# Mutations at a nanobody interface with DndE

The target is the DNA sulfur modification protein DndE from Aquificae, or possibly one domain of it.

Target sequence: MKFNRIILDKKISQKLFILKGRTGLTPNILCRFGLILSLKDPTVPDPKWYKQDGQELMRHVLLGDLDTILICLFKQRAYRDGVNLKDEKLLLELFRAHINRGAELLYNRIKNLSSIKELIDL

The binder is a nanobody (VHH) of 118 residues.

Starting sequence: QVQLVESGGGLVQAGGSLRLSCVVSGSTSNVYAVGWYRQAPGKQRELVAAIFSDGDTIYVDSVKGRFTISKDNAKKTVYLQMNSLKPEDTADYFCNLTLKTGDYREVWGQGTQVTVSS

Backbone model:
Amino acid sequence: MKFNRIILDKKISQKLFILKGRTGLTPNILCRFGLILSLKDPTVPDPKWYKQDGQELMRHVLLGDLDTILICLFKQRAYRDGVNLKDEKLLLELFRAHINRGAELLYNRIKNLSSIKELIDL
Amino acid sequence: QVQLVESGGGLVQAGGSLRLSCVVSGSTSNVYAVGWYRQAPGKQRELVAAIFSDGDTIYVDSVKGRFTISKDNAKKTVYLQMNSLKPEDTADYFCNLTLKTGDYREVWGQGTQVTVSS
Repeated sequence: MKFNRIILDKKISQKLFILKGRTGLTPNILCRFGLILSLKDPTVPDPKWYKQDGQELMRHVLLGDLDTILICLFKQRAYRDGVNLKDEKLLLELFRAHINRGAELLYNRIKNLSSIKELIDL
Repeated sequence: QVQLVESGGGLVQAGGSLRLSCVVSGSTSNVYAVGWYRQAPGKQRELVAAIFSDGDTIYVDSVKGRFTISKDNAKKTVYLQMNSLKPEDTADYFCNLTLKTGDYREVWGQGTQVTVSS
């Protein structure tokens, strides 16, 4: 799967900014946790719900040393969802959707938490 | 390259007001957001408010209705107007700047002390 960067939805980016303020974790790290939450969620996120008007993250910043495994986990989920893995445009749209939805799921869980310890139980 | 200098802290009685300033030196073309954080002794630094390059603002619940963040682009300055101050607002206040480049960078100021006496 080929891309150099993603641009998050503005509202999702602001939620990540709040999470950074609460947890001390940077948006790129938070997105990795969020992606796992989104891939575990039984529903498929709708790419049309998320704009590309927020925080930009280069691929190597977003994924870091976990690039290969996170992309493999995403593709496995896309395959189970019936996505043609040769459709690179659709794969990238769904990947961005999972990143955005994942950050939103993480925000909603941590919004009610009193400590970072609860982040570990996700 | 980019540096932040906070000012406007001091001692104030509960119910009083202070205005913090964060002056940004250097290029501001790549600024995504400027935030105010605070850190009380023995506690973790926490976000208070932020203003984004498009003018949108966010506030944590504990300061909504009491604090207002604003910017003056000509002066390269971000303000935090703090009204109805409480002893719980006592902390070091830090300015933070986040760049919009995809390599994710942030800059911290040195801080300004706010003390609210009862």

The site on DndE combines a helical face, running from K10 through F17 to K20, with a strand spanning G54 to M58. Nearby lie the target's loop residue T26 and helical residues P27, N28 and V61. Numbering is sequential along each chain and follows no antibody scheme.

Every structure and binding outcome here is a computed prediction rather than a measurement. Each mutant is made from, and compared with, the parent sequence, meaning the best design so far.

## K100->E

In the K100->E mutant, predicted recognition of the target is far poorer. In CDR3, the lysine grazes target Q55 and E56, whereas glutamate grazes G54. Binder G102 loses its backbone hydrogen bond to target M58, and binder Y104 leaves target T26. Repulsion from target E56 may displace the loop.

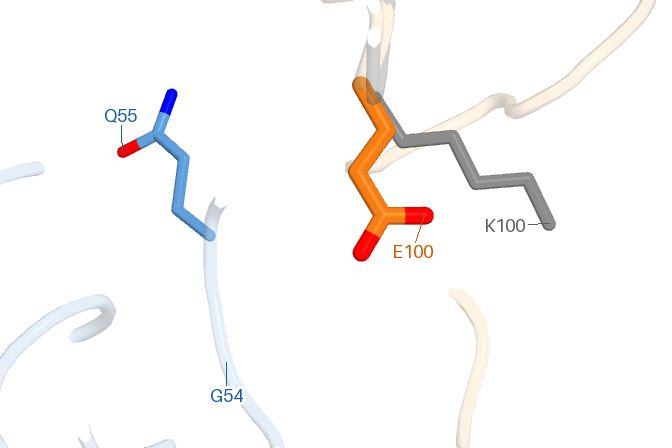
K100->E beside target G54 and Q55, with the old side chain gray, the new one orange and target residues blue. These views use one predicted model apiece and draw its polar contacts as dashes; the description keeps to bonds found in a majority of the models.

## F52->Y

For F52->Y, we expect far weaker binding than the parent sequence's. Either CDR2 ring rests against target Q14 and F17, but the neighbors change. Binder D56 gains packing on target K10 while losing its hydrogen bond to Q14, and binder I58 leaves target I18. The added hydroxyl may be hard to accommodate.

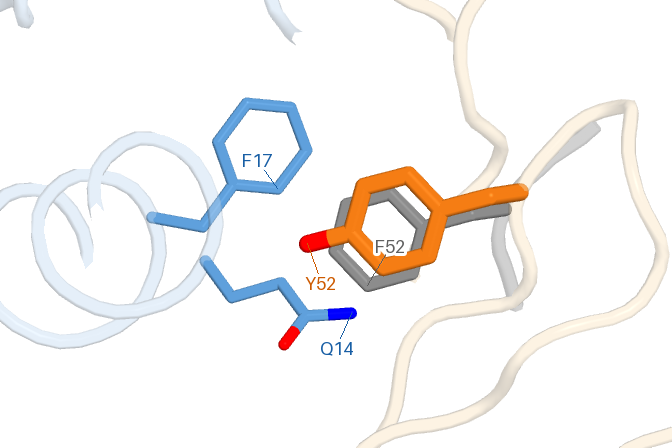
F52->Y beside target Q14 and F17.

## A50->M, K100->Y and G102->T

The predicted effect of A50->M, K100->Y and G102->T is much weaker binding. In the parent sequence, A50 lies against target F17 and G102 bonds to the backbone of target M58. Larger residues could crowd either spot, but the mutant cannot be placed reliably, so the cause remains open.

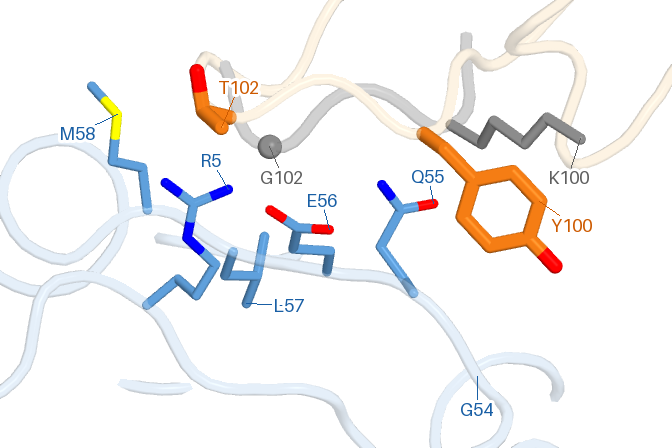
G102->T and K100->Y with target R5 and the G54 to M58 strand.

## S53->T, T98->D and Y104->H

After S53->T, T98->D and Y104->H, the nanobody is predicted to bind much more loosely. Binder position 53 makes no lasting contact either way. D98 turns a marginal contact into packing on target F17 and a salt bridge with K20, while H104 gives up the tyrosine's packing and only brushes target T26. Hydrogen bonds to target K20, Q14 and M58 disappear elsewhere, and these losses may outweigh the new charge pair.

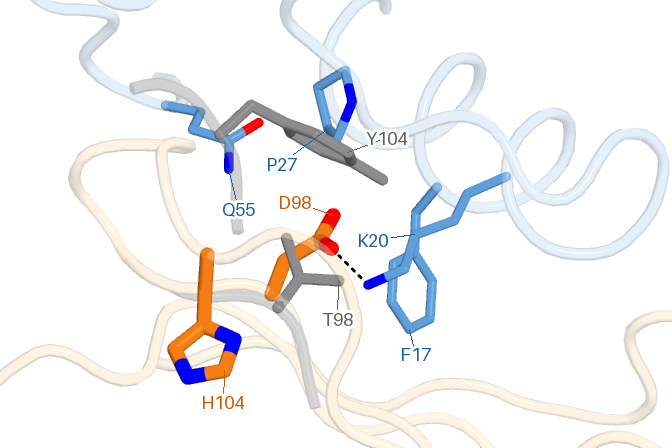
Y104->H and T98->D near target F17, K20, P27 and Q55, with the old binder laid onto the new pose.

## Y32->F

In the Y32->F mutant, modelled recognition is essentially intact. Without its hydroxyl, this CDR1 ring moves from target Q55 to S13 and Q14, and binder K100 gains a backbone hydrogen bond with target E56. The hydroxyl appears dispensable, but the mutation is not carried forward.

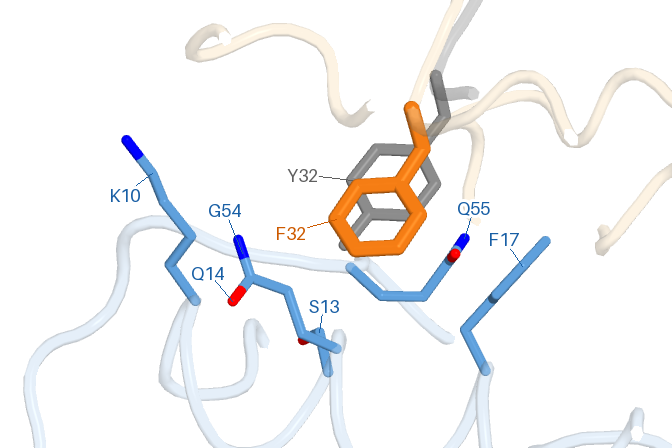
Y32->F among target S13, Q14, F17 and Q55.

## Y32->L, A33->I and Y104->V

For Y32->L, A33->I and Y104->V, we expect binding to fall far below the parent sequence's. L32 and I33 keep their respective target partners, Q55 and F17, while V104 exchanges target K20, T26 and P27 for N28 and V61. Binder F52 comes off target F17, and the backbone bond to target M58 gives way to one with E56. Isoleucine may crowd F52 aside, although its effect is not isolated.

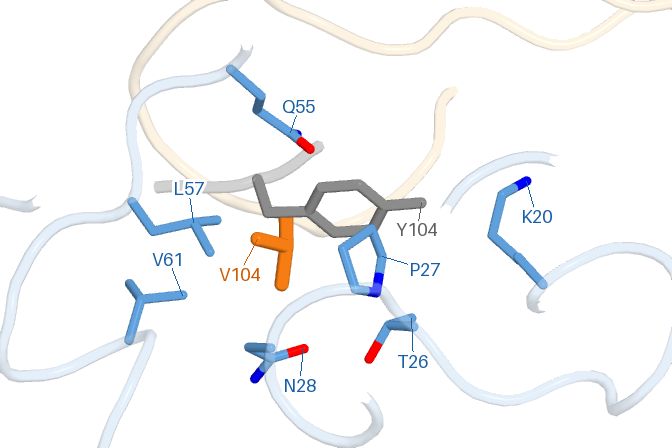
Y104->V with target K20, T26, P27, N28 and V61.

## Y104->H

The computed effect of Y104->H alone is that binding gets much weaker. Histidine abandons target K20, T26 and P27 to hydrogen-bond with Q55 and lie against L57, and binder Y37 loses its hydrogen bond to target K20. A polar ring may be a poor match for this partly hydrophobic surface.

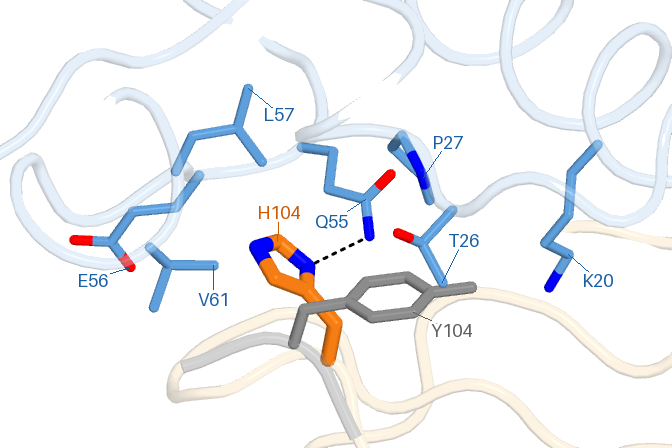
Y104->H with target K20, T26, P27, Q55 and L57.

## T98->D, L99->Y and T101->D

After T98->D, L99->Y and T101->D, the nanobody is expected to bind more loosely. All three positions start with only faint contacts. D98 again meets target F17 and K20, Y99 bonds to target Q55 through its backbone, and D101 remains peripheral. However, binder Y37 and E106 both lose their bonds to target K20, and the backbone bond to target M58 breaks. The aspartate at 98 may simply compete for a lysine that already has partners.

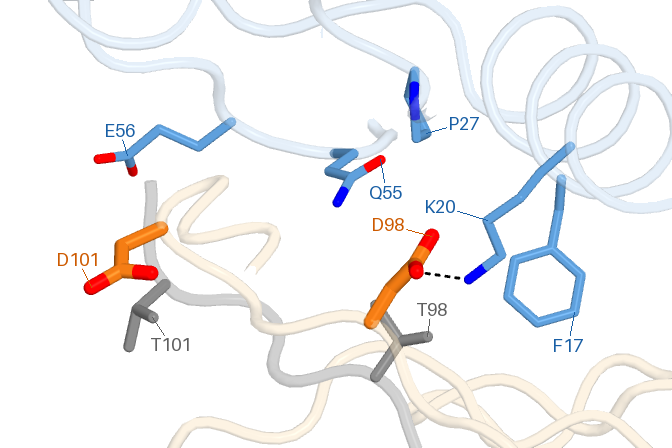
T98->D and T101->D with target F17, K20, Q55 and E56.

## Y32->N, A33->I and E106->W

With Y32->N, A33->I and E106->W, predicted recognition is far poorer. N32 only skims the target strand, I33 reaches target Q55 as well as F17, and W106 loses the salt bridge to target K20 without finding a stable replacement. The pose shifts, taking binder F52 off target Q14 and F17. Both the lost charge and the added bulk are plausible causes.

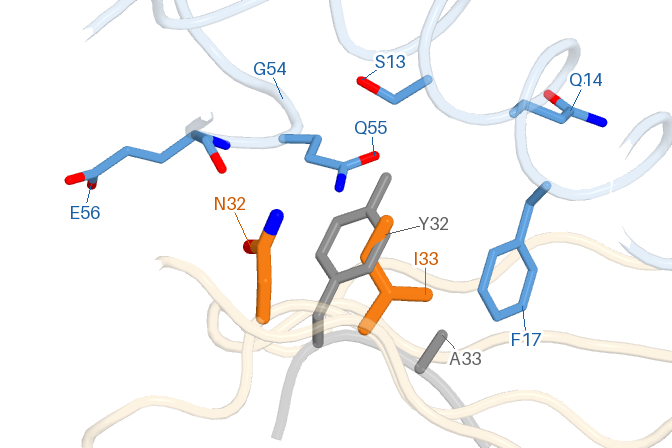
Y32->N and A33->I with target Q14, F17 and G54 to E56.

## I58->L, D103->Y and Y104->F

For I58->L, D103->Y and Y104->F, we expect much weaker binding than the parent sequence's. L58 still meets target I18, F104 preserves the tyrosine's packing, and Y103 settles against target H60 and V61, where aspartate made little contact. Binder D56 loses its hydrogen bond to target Q14, but the contacts do not readily explain so large a decline.

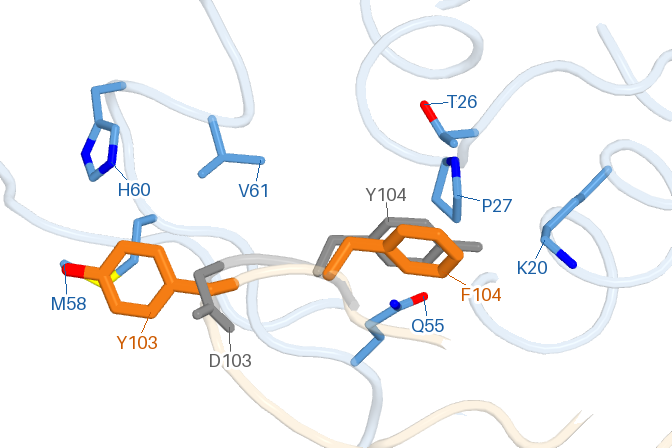
Y104->F and D103->Y with target K20, T26, P27, H60 and V61.

## Y104->G

The predicted effect of Y104->G is weaker binding. Removing the side chain removes its packing against target K20, T26 and P27, although binder D103 now rests on target V61. The penalty is smaller than with histidine, suggesting that an ill-suited side chain can cost more here than an absent one.

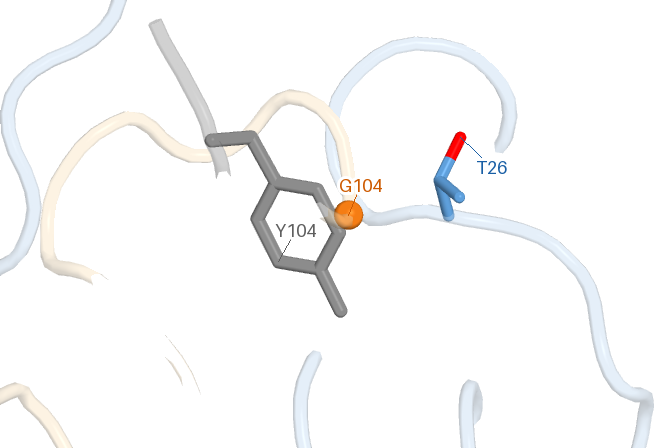
Y104->G near target T26, with the old binder laid onto the new pose.

## Y104->L

After Y104->L, the nanobody is predicted to bind more tightly. Leucine keeps target P27 and trades K20 and T26 for N28, L57 and V61. Its branched, nonpolar side chain probably fits this largely aliphatic patch better than tyrosine does. Binder Y37 loses its hydrogen bond to target K20, as it does with histidine, so that loss alone is unlikely to explain the histidine result. This mutant becomes the parent sequence.

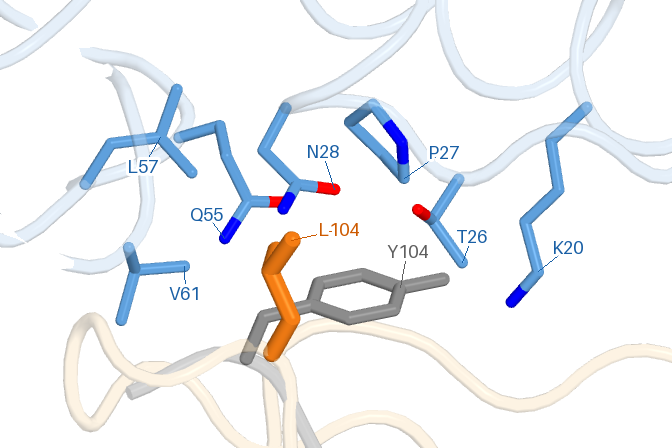
Y104->L with target K20, T26, P27, N28, L57 and V61.

## F52->I, T101->S and E106->Q

In the mutant carrying F52->I, T101->S and E106->Q, modelled recognition is far poorer. I52 loses the ring's packing on target Q14 and F17, while position 101 stays marginal. Q106 holds target K20 by a hydrogen bond in place of a salt bridge. Reduced helix coverage and the missing charge could both contribute.

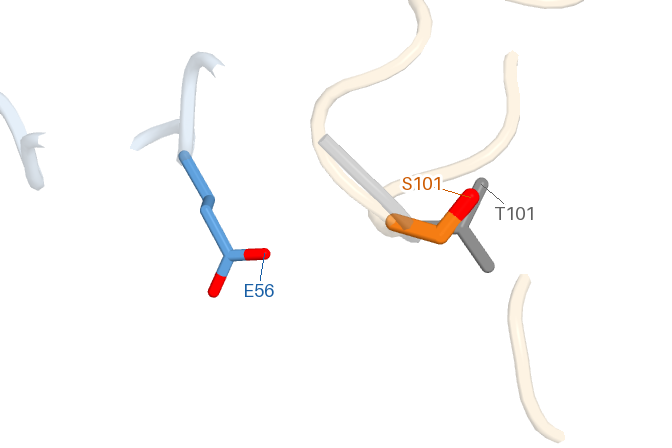
T101->S beside target E56.

## Y32->L, D56->Y and K100->L

For Y32->L, D56->Y and K100->L, we expect stronger binding than the parent sequence's. L32 keeps target Q55 and adds S13. Where lysine hardly reached the target strand, L100 lies against G54 and Q55 and pairs backbone to backbone with E56. Y56, by contrast, gives up the aspartate's salt bridge to target K10 and hydrogen bond to Q14.

The neighbors also rearrange. Binder T98 gains packing on target F17, binder L99 bonds to target Q55, and binder D103 replaces G102 as the partner of the target M58 backbone. Binder D54 releases target K10, and L104 leaves target V61. A closer fit along the strand may outweigh the losses, though no single mutation can take the credit. All three join L104 in the parent sequence.

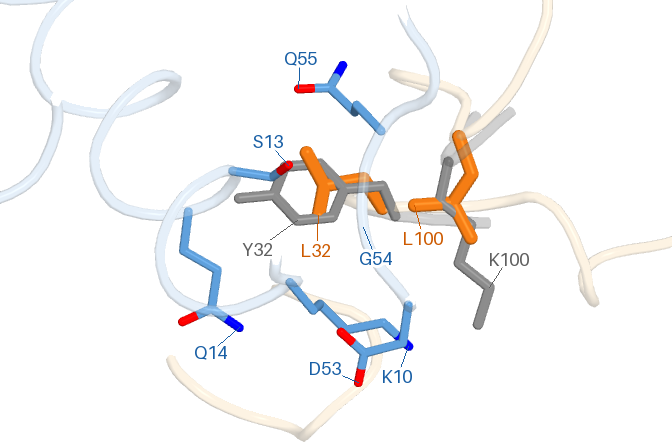
Y32->L and K100->L near target S13, G54 and Q55, with the old binder laid onto the new pose.

## D54->H

The computed effect of D54->H is that binding gets far weaker. In the current parent sequence, this CDR2 aspartate forms a salt bridge with target K11 and a hydrogen bond to Q14. The mutant has no dependable pose, so the importance of a negative charge beside the target's lysines is inferred from the parent's contacts.

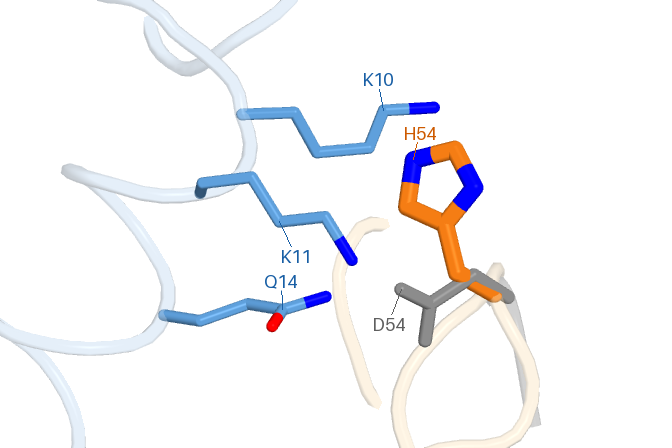
D54->H near target K10, K11 and Q14, with the mutant laid onto the earlier design's pose.

## D103->V

After D103->V, the nanobody is predicted to bind far more loosely. Aspartate hydrogen-bonds to the backbone of target M58 and packs against M58 and V61. The valine side chain cannot form that bond and only brushes the strand. Binder L32 and L99 also lose their hold on target Q55, despite new helix contacts elsewhere, which suggests that D103 helps anchor the binder along the strand.

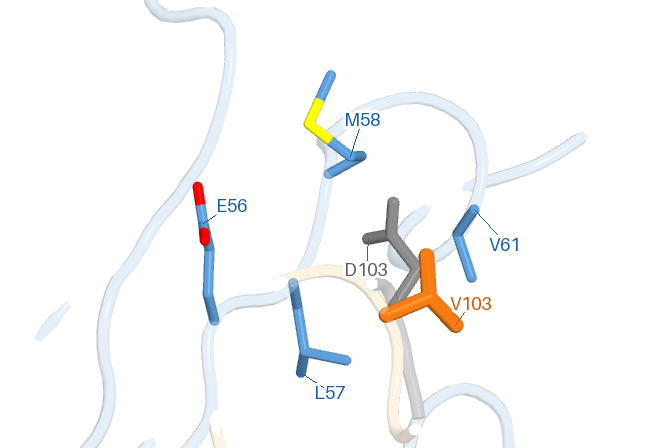
D103->V with target E56, L57, M58 and V61.

## F52->R

In the F52->R mutant, predicted recognition is much poorer. The nanobody adopts a different pose, with arginine meeting target W49, Y50 and E104 instead of Q14 and F17. A charged, flexible side chain probably cannot replace the ring at the original site, and the alternative contacts do not compensate.

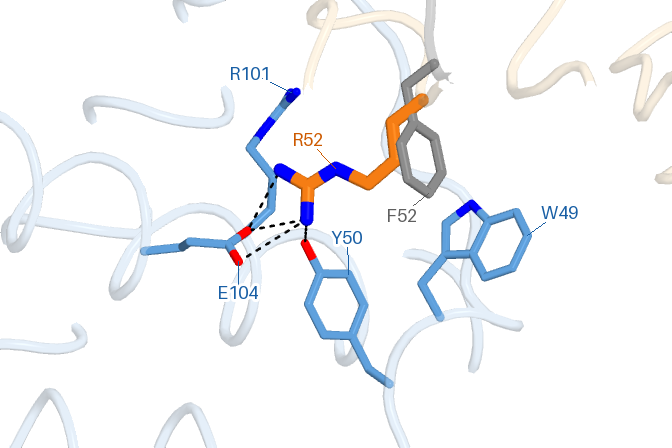
F52->R near target W49, Y50, R101 and E104, with the old binder laid onto the new pose.

## F52->M, D103->R and L104->F

For F52->M, D103->R and L104->F, we expect far weaker binding than the parent sequence's. The mutations replace the ring on target F17, the hydrogen-bond acceptor at target M58 and the leucine against target P27, N28 and L57. No reliable pose emerges, and their separate contributions cannot be resolved.

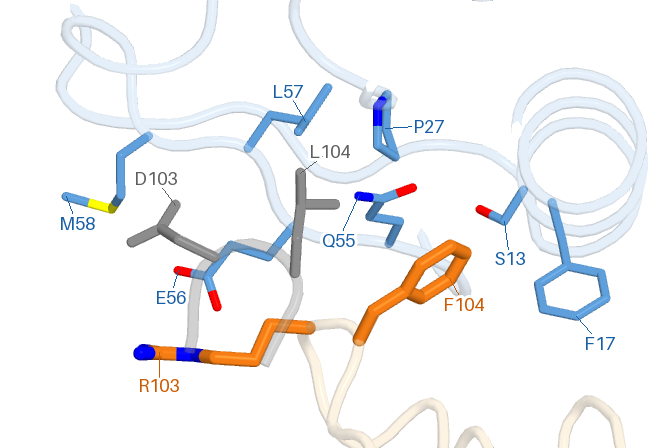
L104->F and D103->R with target F17, P27 and Q55 to M58.

## The resulting design

The best design overall carries Y32->L, D56->Y, K100->L and Y104->L. It is predicted to bind far better than the starting nanobody, and its interface is modelled with confidence.

Final sequence: QVQLVESGGGLVQAGGSLRLSCVVSGSTSNVLAVGWYRQAPGKQRELVAAIFSDGYTIYVDSVKGRFTISKDNAKKTVYLQMNSLKPEDTADYFCNLTLLTGDLREVWGQGTQVTVSS

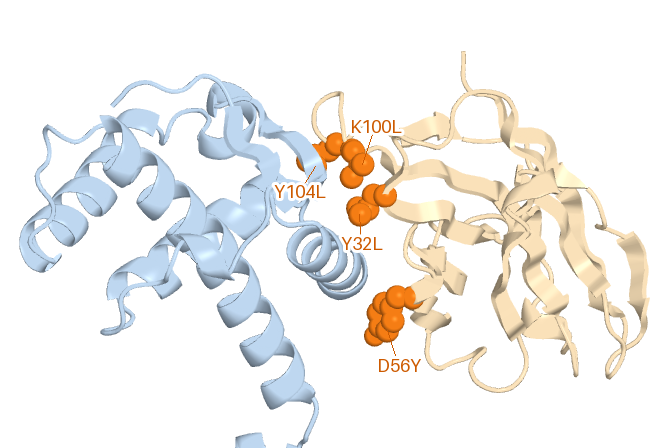
The whole final complex, with the target pale blue, the binder pale orange and side chains that differ from the start as orange spheres.

## What DndE wants from a binder

On the helical face, the predictions favor a mostly nonpolar enclosure for target F17, built from binder A33, L47, A50, F52, I58 and T98. Phenylalanine is preferred at 52, where tyrosine and arginine each fare badly. Acidic residues flank this core, with binder D54 facing target K11 and binder E106 facing target K20.

Along the strand, they favor hydrogen bonds from the backbones of binder L99 and L100 and from the aspartate at 103. Leucine is the preferred side chain at binder 104, against target P27, N28 and L57. Leucines at binder 32 and 100 cover target Q55, although their benefit is seen only together with D56->Y.

The predictions argue against glutamate at binder 100, histidine or glycine at 104, histidine at 54 and valine at 103. More tentatively, because the evidence comes from combined mutations, they discourage enlarging A33 or A50, placing an acid at 98, or removing the charge at 106.